The target was the energy transducer TonB from Flavobacterium.

Target sequence: MQKISVIKVESKPKNKLHGNDNKVYNLTLVKSLPKYPGGIEKFHVFLTKNYVVPKEVAEDEQPSGAVFATIIIEKDGAVSDIEILRDFGYGSGKELERVLRLCPNWIPATIDGEPVRCLYSIPYYVR

Starting antibody Fv, numbered sequentially along each chain: VH: EVQLVESGGGLVQPGGSLRLSCAASGFDIDDYDIHWVRQAPGKGLEWVARIFAGNDNTRYADSVKGRFTISADTSKNTAYLQMNSLRAEDTAVYYCAKFVPVSVVEYSVVWGQGTLVTVSS VL: DIQMTQSPSSLSASVGDRVTITCRASQDLSFGDYSFLAWYQQKPGKAPKLLIYWNSNLQSGVPSRFSGSGSGTDFTLTISSLQPEDFATYYCQQILGDNWTFGQGTKVEIK

This is the structural model for those sequences.
Amino acid sequence: MQKISVIKVESKPKNKLHGNDNKVYNLTLVKSLPKYPGGIEKFHVFLTKNYVVPKEVAEDEQPSGAVFATIIIEKDGAVSDIEILRDFGYGSGKELERVLRLCPNWIPATIDGEPVRCLYSIPYYVR
Amino acid sequence: EVQLVESGGGLVQPGGSLRLSCAASGFDIDDYDIHWVRQAPGKGLEWVARIFAGNDNTRYADSVKGRFTISADTSKNTAYLQMNSLRAEDTAVYYCAKFVPVSVVEYSVVWGQGTLVTVSS
Amino acid sequence: DIQMTQSPSSLSASVGDRVTITCRASQDLSFGDYSFLAWYQQKPGKAPKLLIYWNSNLQSGVPSRFSGSGSGTDFTLTISSLQPEDFATYYCQQILGDNWTFGQGTKVEIK
């Protein structure tokens, strides 16, 4: 379980019924998974339409590959804490980070019907 | 509801040509990778080619480069595999598959039923 | 290209047996706590059926007797108690690369 301590909590959140406002849950611990609006197919389309393929990769003459990121889906569904764990150079990871910042709010994960913060992993194949 | 249907298989002589179709329904082919995978009689699965129809980005297995061309017609929501200079070893059932790998907890792959290509004198 | 090597190429087993199939990749497939690896089941005349994705995630509708384990370059598919409907050919697949590659397959036969 990843633990993140932030002294300056964003002023937007107020005390929730959970008591663990900063806890980030692993996907295996939640009862309802976080979901992109419209599901995985819509998320796929969102990524592919917004991602600008690096010029060095265009025309499929250069190394292609996967970029791997993690995000936090916040209790309100906002995407935060975007971290690129793997890329293949040419700015491929930085571009995925830019696109992920454009996400609409997701449907957040829940435990017993209450929204929780959840770590979410994203493999993305650059074309 | 999401479906892929292959067609165009048949008997062809060595050196001949054949075009396979992969008709998609339930989604817009323009947004996804479409793969061709083949299986020779009694043998394993062999990846052949991939297209991302949105920008016509293509990749080919070394065994088919220069002979096969993958393409898509988005107005017909169909991918194609043009096979030229066919050889006996190209005899196989050809499957098309749709793949969406954007989540570690959600994984989507859809296969067609396959179409048989026989290359024989 | 990433090469995938399965072992054994075939095996015979009885209903109720524990069956293990191994797969070795020519490159490290790991990515954090995940692996770019899937397992398929195929019966004659049918398209491949996905069993396991990301090495250890069970596809919806697949019985819990199937499991995937391993990491890096060495992976194992386990069937904890073989059932009559499990006699089939099994394939590992890597999806790290831009192209797919499959292991050569393992045929699981009765008796």
């Amino acid at each position: 379980m990843q633990k993140i301590s932030v002294i300056k909590v964003e002023s937007k959140p107020k005390n929730k019924l959970h008591g663990n406002d900063n806890k980030v849950y692993n996907l295996t611990l939640v009862k309802s998974l976080p979901k992109y609006p419209g599901g995985i197919e819509k998320f796929h389309v969102f990524l592919t339409k917004n991602y600008v393929v690096p010029k060095e990769v265009a025309e499929d003459e250069q190394p292609s590959g996967a970029v791997f990121a993690t995000i936090i889906i916040e209790k309100d569904g906002a995407v935060s804490d975007i971290e690129i764990l793997r890329d293949f150079g040419y700015g491929s990871g930085k571009e995925l980070e830019r696109v992920l910042r454009l996400c609409p709010n997701w449907i957040p994960a829940t435990i017993d019907g209450e929204p929780v913060r959840c770590l979410y992993s994203i493999p993305y194949y650059v074309r | 509801e999401v479906q892929l249907v292959e067609s165009g298989g048949g008997l062809v002589q060595p050196g001949g040509s054949l075009r396979l179709s992969c008709a998609a329904s339930g989604f817009d082919i323009d947004d996804y990778d479409i793969h061709w995978v083949r299986q020779a009689p009694g043998k394993g699965l062999e990846w052949v080619a991939r297209i991302f129809a949105g920008n016509d980005n293509t990749r080919y297995a070394d065994s088919v480069k220069g002979r096969f061309t993958i393409s898509a017609d988005t107005s017909k929501n169909t991918a194609y595999l043009q096979m030229n200079s066919l050889r006996a070893e190209d005899t196989a059932v050809y499957y098309c598959a749709k793949f969406v790998p954007v989540s570690v907890v959600e994984y989507s792959v859809v296969w067609g039923q396959g179409t048989l290509v026989t290359v024989s004198s | 290209d990433i090469q995938m090597t399965q072992s054994p190429s075939s095996l015979s087993a009885s209903v109720g047996d524990r069956v293990t199939i191994t797969c070795r990749a020519s490159q490290d497939l790991s990515f954090g706590d995940y692996s770019f690896l899937a397992w398929y089941q195929q019966k004659p005349g049918k398209a491949p059926k996905l069993l396991i994705y990301w090495n250890s995630n069970l596809q919806s509708g697949v019985p819990s007797r199937f499991s995937g384990s391993g990491s890096g370059t060495d992976f194992t598919l386990t069937i904890s108690s073989l059932q009559p409907e499990d006699f089939a050919t099994y394939y590992c697949q890597q999806i790290l690369g831009d192209n797919w590659t499959f292991g050569q397959g393992t045929k699981v036969e009765i008796k």

All structures and outcomes here are unverified predictions from a structural model, not measurements.

## Mutant 1: H:T58N + L:F31W

In the heavy chain (H:), H:T58 of CDR-H2 had no lasting contact with TonB. In the light chain (L:), L:F31 of CDR-L1 rested on F68 (unprefixed residues are the target's). If tested, H:T58N + L:F31W was expected to come out level with the starting design, which remained the current lead. H:N58 also stayed clear of the target, while the larger indole of L:W31 spread from F68 to S121 and P123 for no apparent return.

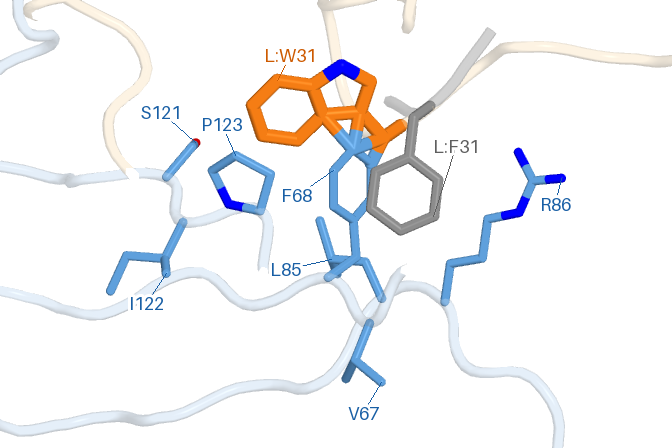
L:F31W near F68, S121 and P123, with the old side chain gray, the new one orange and target residues blue. Dashes in these pictures mark polar contacts in a single prediction; the text follows the consensus of the predictions, so the two can differ.

## Mutant 2: H:E106G

H:E106 in CDR-H3 lay against I40, on a target helix. With H:E106G in place, predicted binding stayed level. Glycine only grazed I40, and L:F36 picked up P123. A glutamate leaning on a hydrophobic residue probably had little to lose.

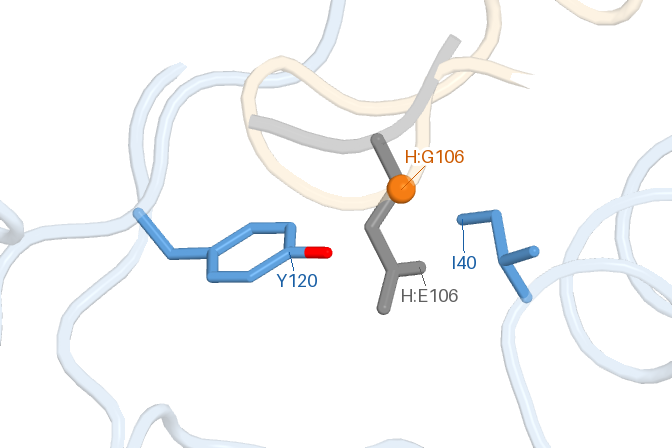
H:E106G beside I40 and Y120.

## Mutant 3: H:V104S + L:F31N

H:V104 in CDR-H3 touched the strand residue S121, and L:F31 covered F68. After both substitutions, the modelled complex held together about as before. H:S104 hydrogen-bonded to the S121 backbone, including a main-chain pairing, and L:N31 still reached F68. H:V100 gained I40, and L:F36 traded A66 for P123. The new bonds may only have offset the loss of hydrophobic surface.

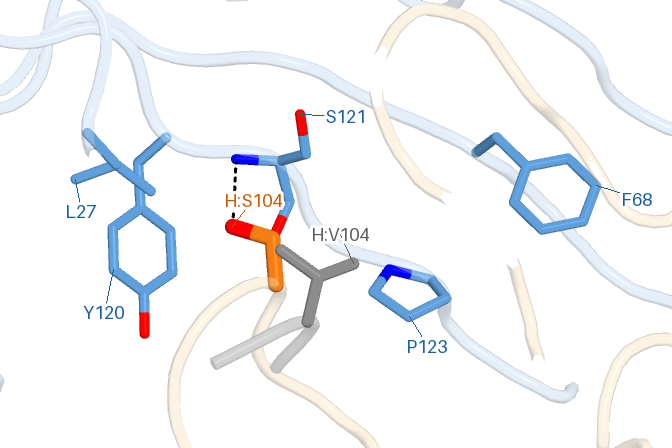
H:V104S among F68, Y120, S121 and P123.

## Mutant 4: H:S103G

H:S103 in CDR-H3 sat against I40 and Y120, hydrogen-bonding to the latter. Applied to the current lead, H:S103G was predicted to be binding-neutral. Glycine lost that bond and merely skimmed the strand from Y120 to P123, so the hydroxyl seemed dispensable.

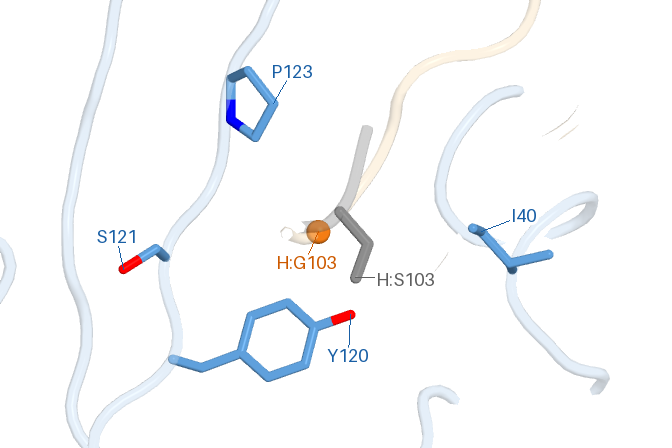
H:S103G with I40, Y120, S121 and P123.

## Mutant 5: H:D31G + H:D33S

Both CDR-H1 aspartates formed salt bridges, H:D31 with K49 and H:D33 with R127. H:D31 also touched V45 and hydrogen-bonded to H44 through its backbone. Relative to the current lead, the pair made the predicted interaction weaker. H:G31 kept only the backbone bond, H:S33 hardly reached R127, and L:D98 lost its hydrogen bond to S64. Removing both charge pairs was the likely cost, though their shares could not be separated.

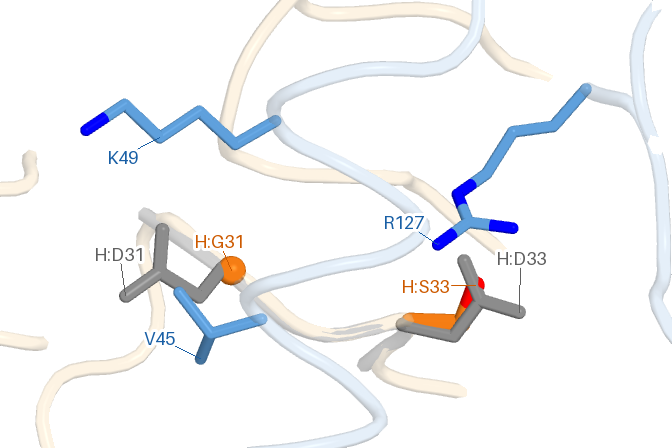
H:D31G + H:D33S facing V45, K49 and R127.

## Mutant 6: H:F52W

H:F52 in CDR-H2 contacted both T48 on the helix and the C-terminal R127. In a test, H:F52W was expected to match the current lead. Tryptophan kept both partners, and L:F36 gained P123. Either aromatic ring apparently served to span the gap.

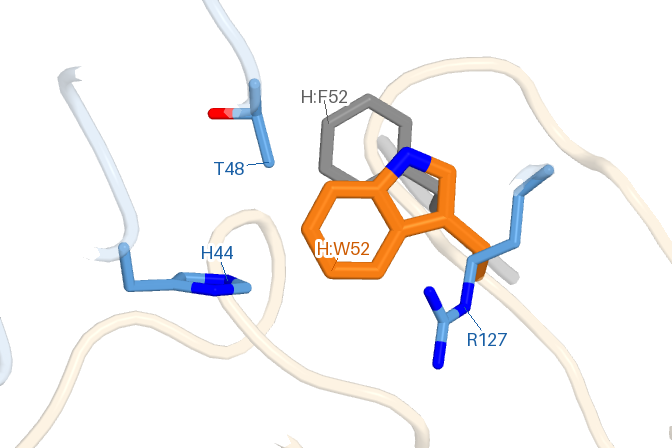
H:F52W with H44, T48 and R127.

## Mutant 7: H:S103A + H:S108E

These CDR-H3 serines made hydrogen bonds, H:S103 to Y120 and H:S108 to E41; H:S103 also touched I40. With both replaced, computed binding stayed level. H:A103 still leaned on Y120, while H:E108 brought its negative charge near that of E41. Neither bond seemed essential, and the contacts did not explain why the likely repulsion was tolerated.

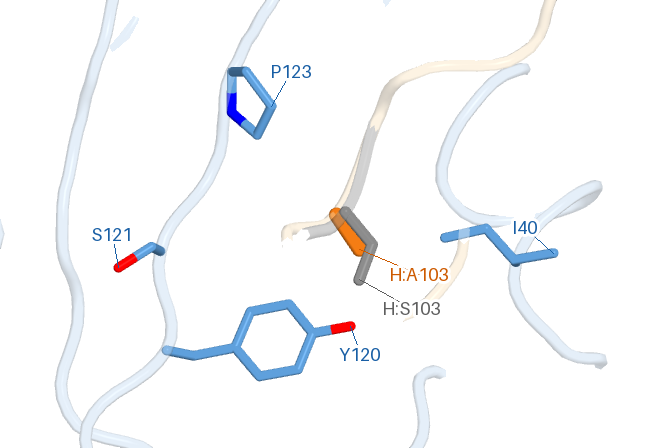
H:S103A near I40, Y120, S121 and P123.

## Mutant 8: H:Y32F + L:G32L

H:Y32 in CDR-H1 lay on E41 and H44 and hydrogen-bonded to E41, whereas L:G32 in CDR-L1 had no persistent partner. Owing to this pair, the modelled complex strengthened, and the mutant became the current lead.

H:F32 gave up the hydrogen bond but added V45 to its helix contacts, and L:L32 reached L85. H:V104 and L:F36 both gained P123, the latter leaving A66. Broader hydrophobic contact plausibly explained the improvement, but neither substitution was tried alone.

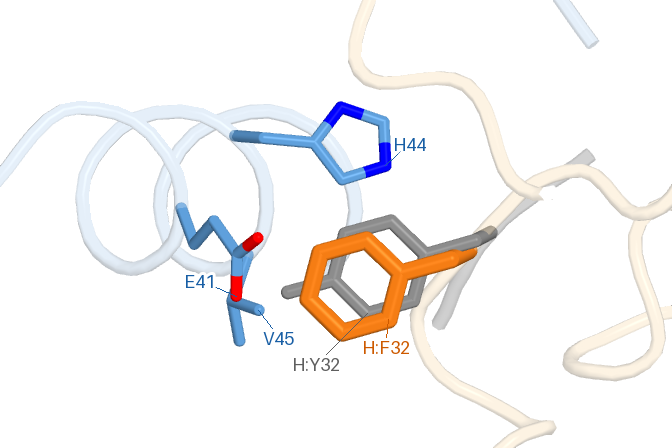
H:Y32F against E41, H44 and V45.

## Mutant 9: H:D31I + H:V102L

H:D31 still held H44, V45 and K49, while H:V102 in CDR-H3 nestled among I40, F43, H44 and L47. Applied to the current lead, the two substitutions were predicted to disfavor binding. H:I31 kept the backbone bond and touched V45 and T48, but lost the salt bridge. H:L102 retained only I40 and H44, suggesting that leucine fitted this hollow less well than the shorter, β-branched valine. Either change could have contributed.

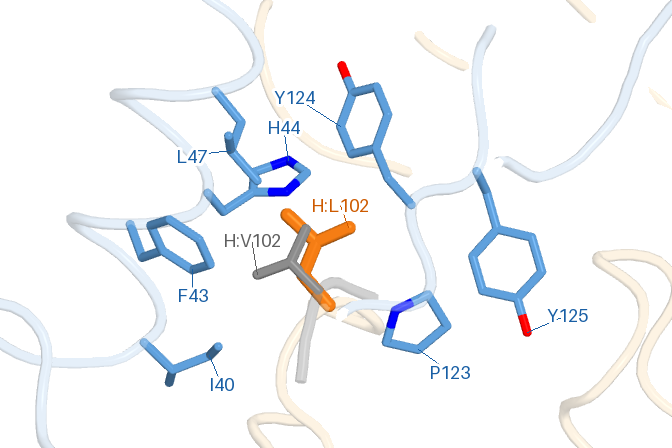
H:V102L among I40, F43, H44 and L47.

## Mutant 10: H:S103R + L:F36Y

H:S103 touched I40 and bonded to Y120, and L:F36 in CDR-L1 covered F68, P123 and Y125. Relative to the current lead, this mutant made the predicted interaction much weaker.

H:R103 scarcely met I40 or Y120, and L:Y36 kept only P123. The losses spread, with H:V102 leaving F43, H:V105 leaving Y120 and L:W54 leaving P123. A long cation in a tight spot, an added hydroxyl on a hydrophobic face, or both may have loosened the fit.

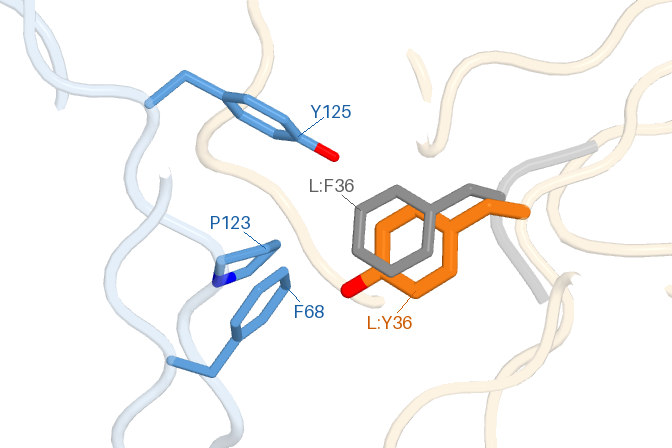
L:F36Y with F68, P123 and Y125.

## Mutant 11: H:S103K + L:F31L

Here H:S103, the partner of I40 and Y120, was changed along with L:F31, which now touched F68 and L85. If tested, the mutant was expected to fall behind the current lead.

The antibody settled into a different position. H:K103 found no stable partner and L:L31 kept only F68. L:Y34 gained S121, but H:V102 lost L47, and H:V104 lost S121 and P123. Since glycine and alanine had been tolerated at H:103, I suspected that long, charged side chains did not fit there, although neither lysine nor arginine was tried alone.

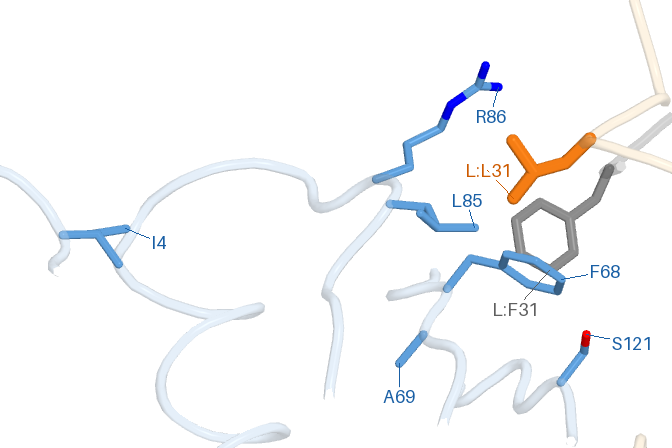
L:F31L near F68, L85, R86 and S121.

## Mutant 12: H:V100I

H:V100 in CDR-H3 met the helix at I40, E41 and H44. With H:V100I in place, predicted binding was about unchanged. Isoleucine kept E41 and H44 but lost I40, so the extra carbon seemed to be accommodated without finding anything useful to fill.

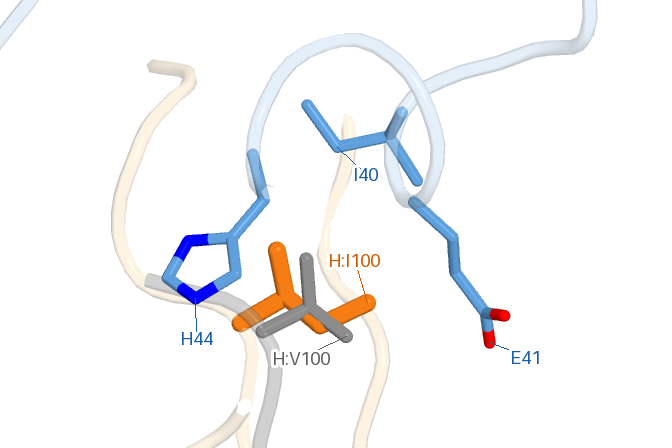
H:V100I against I40, E41 and H44.

## Mutant 13: H:D31F

This single substitution replaced the aspartate that paired with K49, touched V45 and bonded to H44. The modelled complex remained about as stable as before. H:F31 preserved the backbone bond and laid its ring against V45 and K49. The salt bridge was thus replaceable, perhaps because the ring compensated. That shifted suspicion toward H:D33S and H:V102L in the earlier pairs, without clearing glycine or isoleucine at H:31.

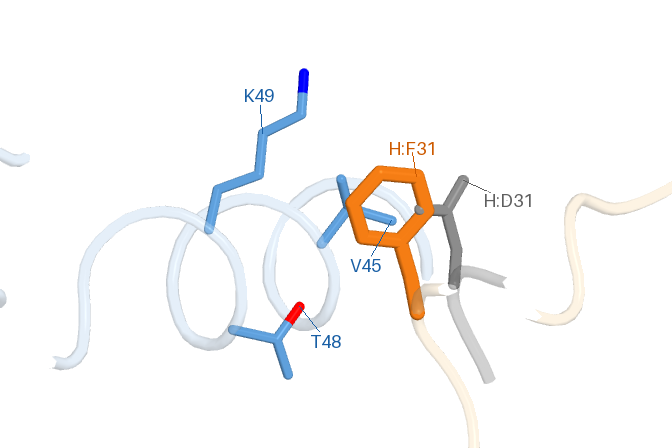
H:D31F beside V45, T48 and K49.

## Mutant 14: H:F52L

H:F52 still spanned T48 and R127. Applied to the current lead, H:F52L was predicted to disfavor binding strongly. Leucine kept R127 but lost T48, and H:V105 came off Y120. H:R50 also moved away from the similarly charged R127, evidently too small a relief to compensate. Given that tryptophan had been tolerated, the site probably needed a broad, flat ring to reach the helix while lying against the arginine.

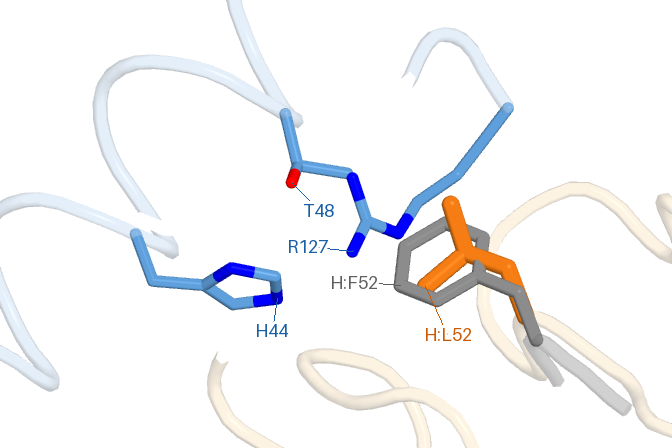
H:F52L with H44, T48 and R127.

## Mutant 15: H:N57D + H:R59N

In CDR-H2, H:N57 rested on R127 and H:R59 brushed Q62. Relative to the current lead, the pair made the computed interaction weaker. H:D57 formed no salt bridge and hardly touched R127, H:N59 lost touch with the target, and H:V105 lost Y120. Placing an acid near the arginine was apparently not enough, but these modest changes did not show which substitution was responsible.

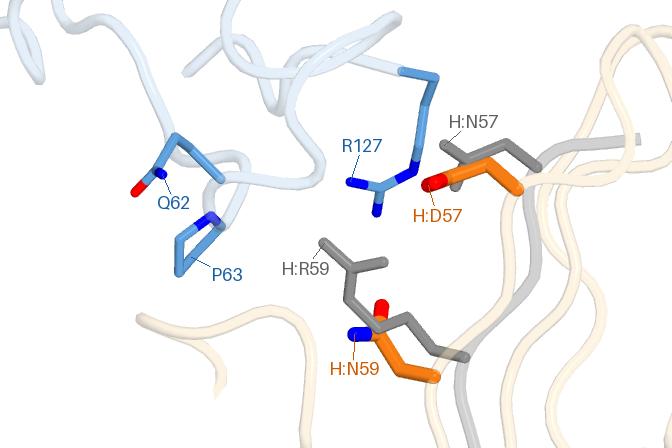
H:N57D + H:R59N near Q62, P63 and R127.

## Mutant 16: H:P101T

H:P101 in CDR-H3 lay against Y125. If tested, H:P101T was expected to come out ahead, and it joined the earlier H:Y32F + L:G32L in the current lead.

Threonine itself only grazed P123 and Y125, and the new contacts arose in the light chain. L:F31 gained R86, L:Y34 gained F68 and L:W100 gained Y125, while L:L32 left L85 and L:F36 left P123. The benefit was probably indirect: removing proline's backbone constraint may have let the neighboring loops settle better.

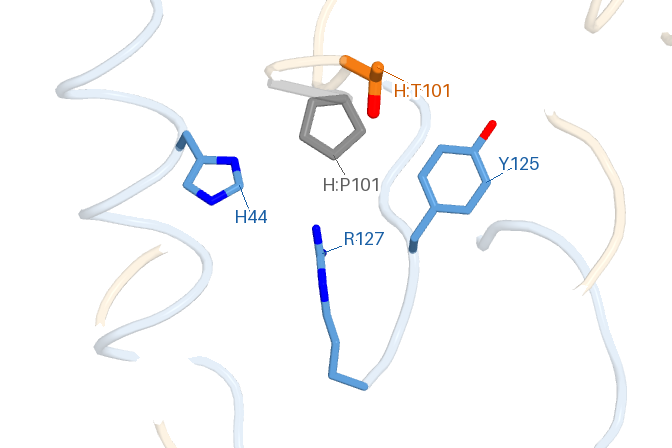
H:P101T with H44, Y125 and R127.

## Mutant 17: H:F32T + H:E106Q

H:F32 covered E41, H44 and V45, and H:E106 now formed a salt bridge with K35 besides touching I40. With both substitutions in place, predicted binding fell sharply. H:T32 was left with only a glancing contact to H44, and H:Q106 kept I40 but lost the bridge. The missing ring seemed the likelier cause, since glycine had been tolerated at H:106. That result, however, predated the K35 bridge, so both losses may have mattered.

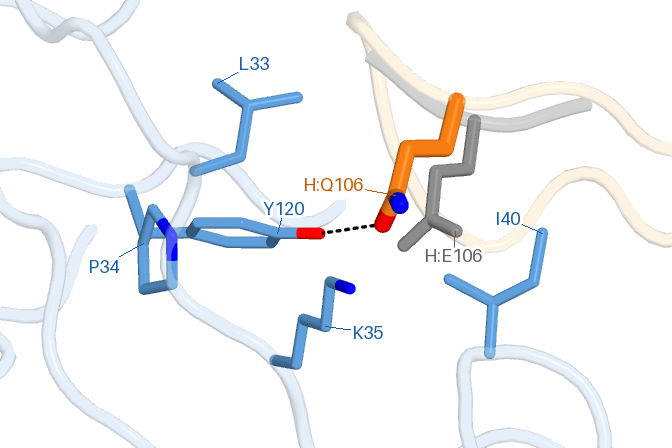
H:E106Q near L33, K35, I40 and Y120.

## The final design

The best design overall was mutant 16, carrying H:Y32F + H:P101T + L:G32L. It was predicted to bind far better than the start, with a confidently modelled interface.

Final sequence: VH: EVQLVESGGGLVQPGGSLRLSCAASGFDIDDFDIHWVRQAPGKGLEWVARIFAGNDNTRYADSVKGRFTISADTSKNTAYLQMNSLRAEDTAVYYCAKFVTVSVVEYSVVWGQGTLVTVSS VL: DIQMTQSPSSLSASVGDRVTITCRASQDLSFLDYSFLAWYQQKPGKAPKLLIYWNSNLQSGVPSRFSGSGSGTDFTLTISSLQPEDFATYYCQQILGDNWTFGQGTKVEIK

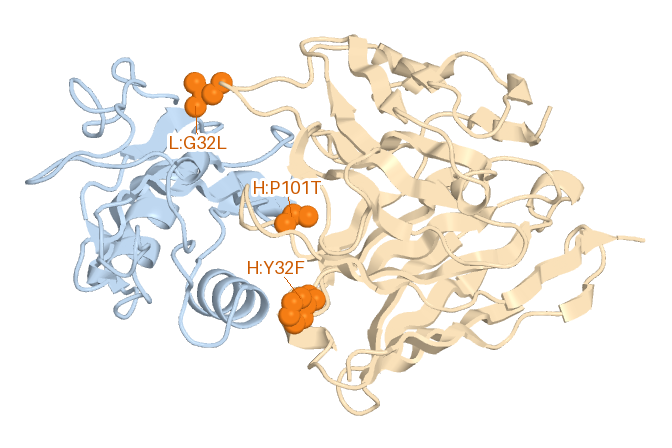
The whole final complex, with the target pale blue, the binder pale orange and side chains that differ from the start as orange spheres.

## What the predictions favored

On the target helix from I40 to K49, the predictions favored hydrophobic side chains of the right shape: a ring at H:32, valine or isoleucine at H:100, and probably valine at H:102. An aromatic at H:52, spanning T48 and R127, was the clearest requirement, with leucine a costly replacement.

Along the strand from Y120 to P123 and the adjoining F68 and Y125, they favored a small residue at H:103 and threonine over proline at H:101. H:V104, H:V105 and the light-chain aromatics L:F31, L:Y34, L:F36, L:W54 and L:W100 covered this surface, though L:31 and H:104 tolerated some variation.

Salt bridges completed the interface: H:D33 with R127, H:K98 with E41, H:E106 with K35, and H:D30 and H:D31 with K49. H:D33 looked worth keeping, whereas H:31 also accepted phenylalanine.

On the weaker evidence of paired substitutions, the changes to avoid were arginine or lysine at H:103, leucine at H:102, tyrosine at L:36, shrinking H:32, and H:N57D + H:R59N. Extra bulk or hydrogen bonds did not reliably improve predicted binding; a close fit across both helix and strand appeared to matter more.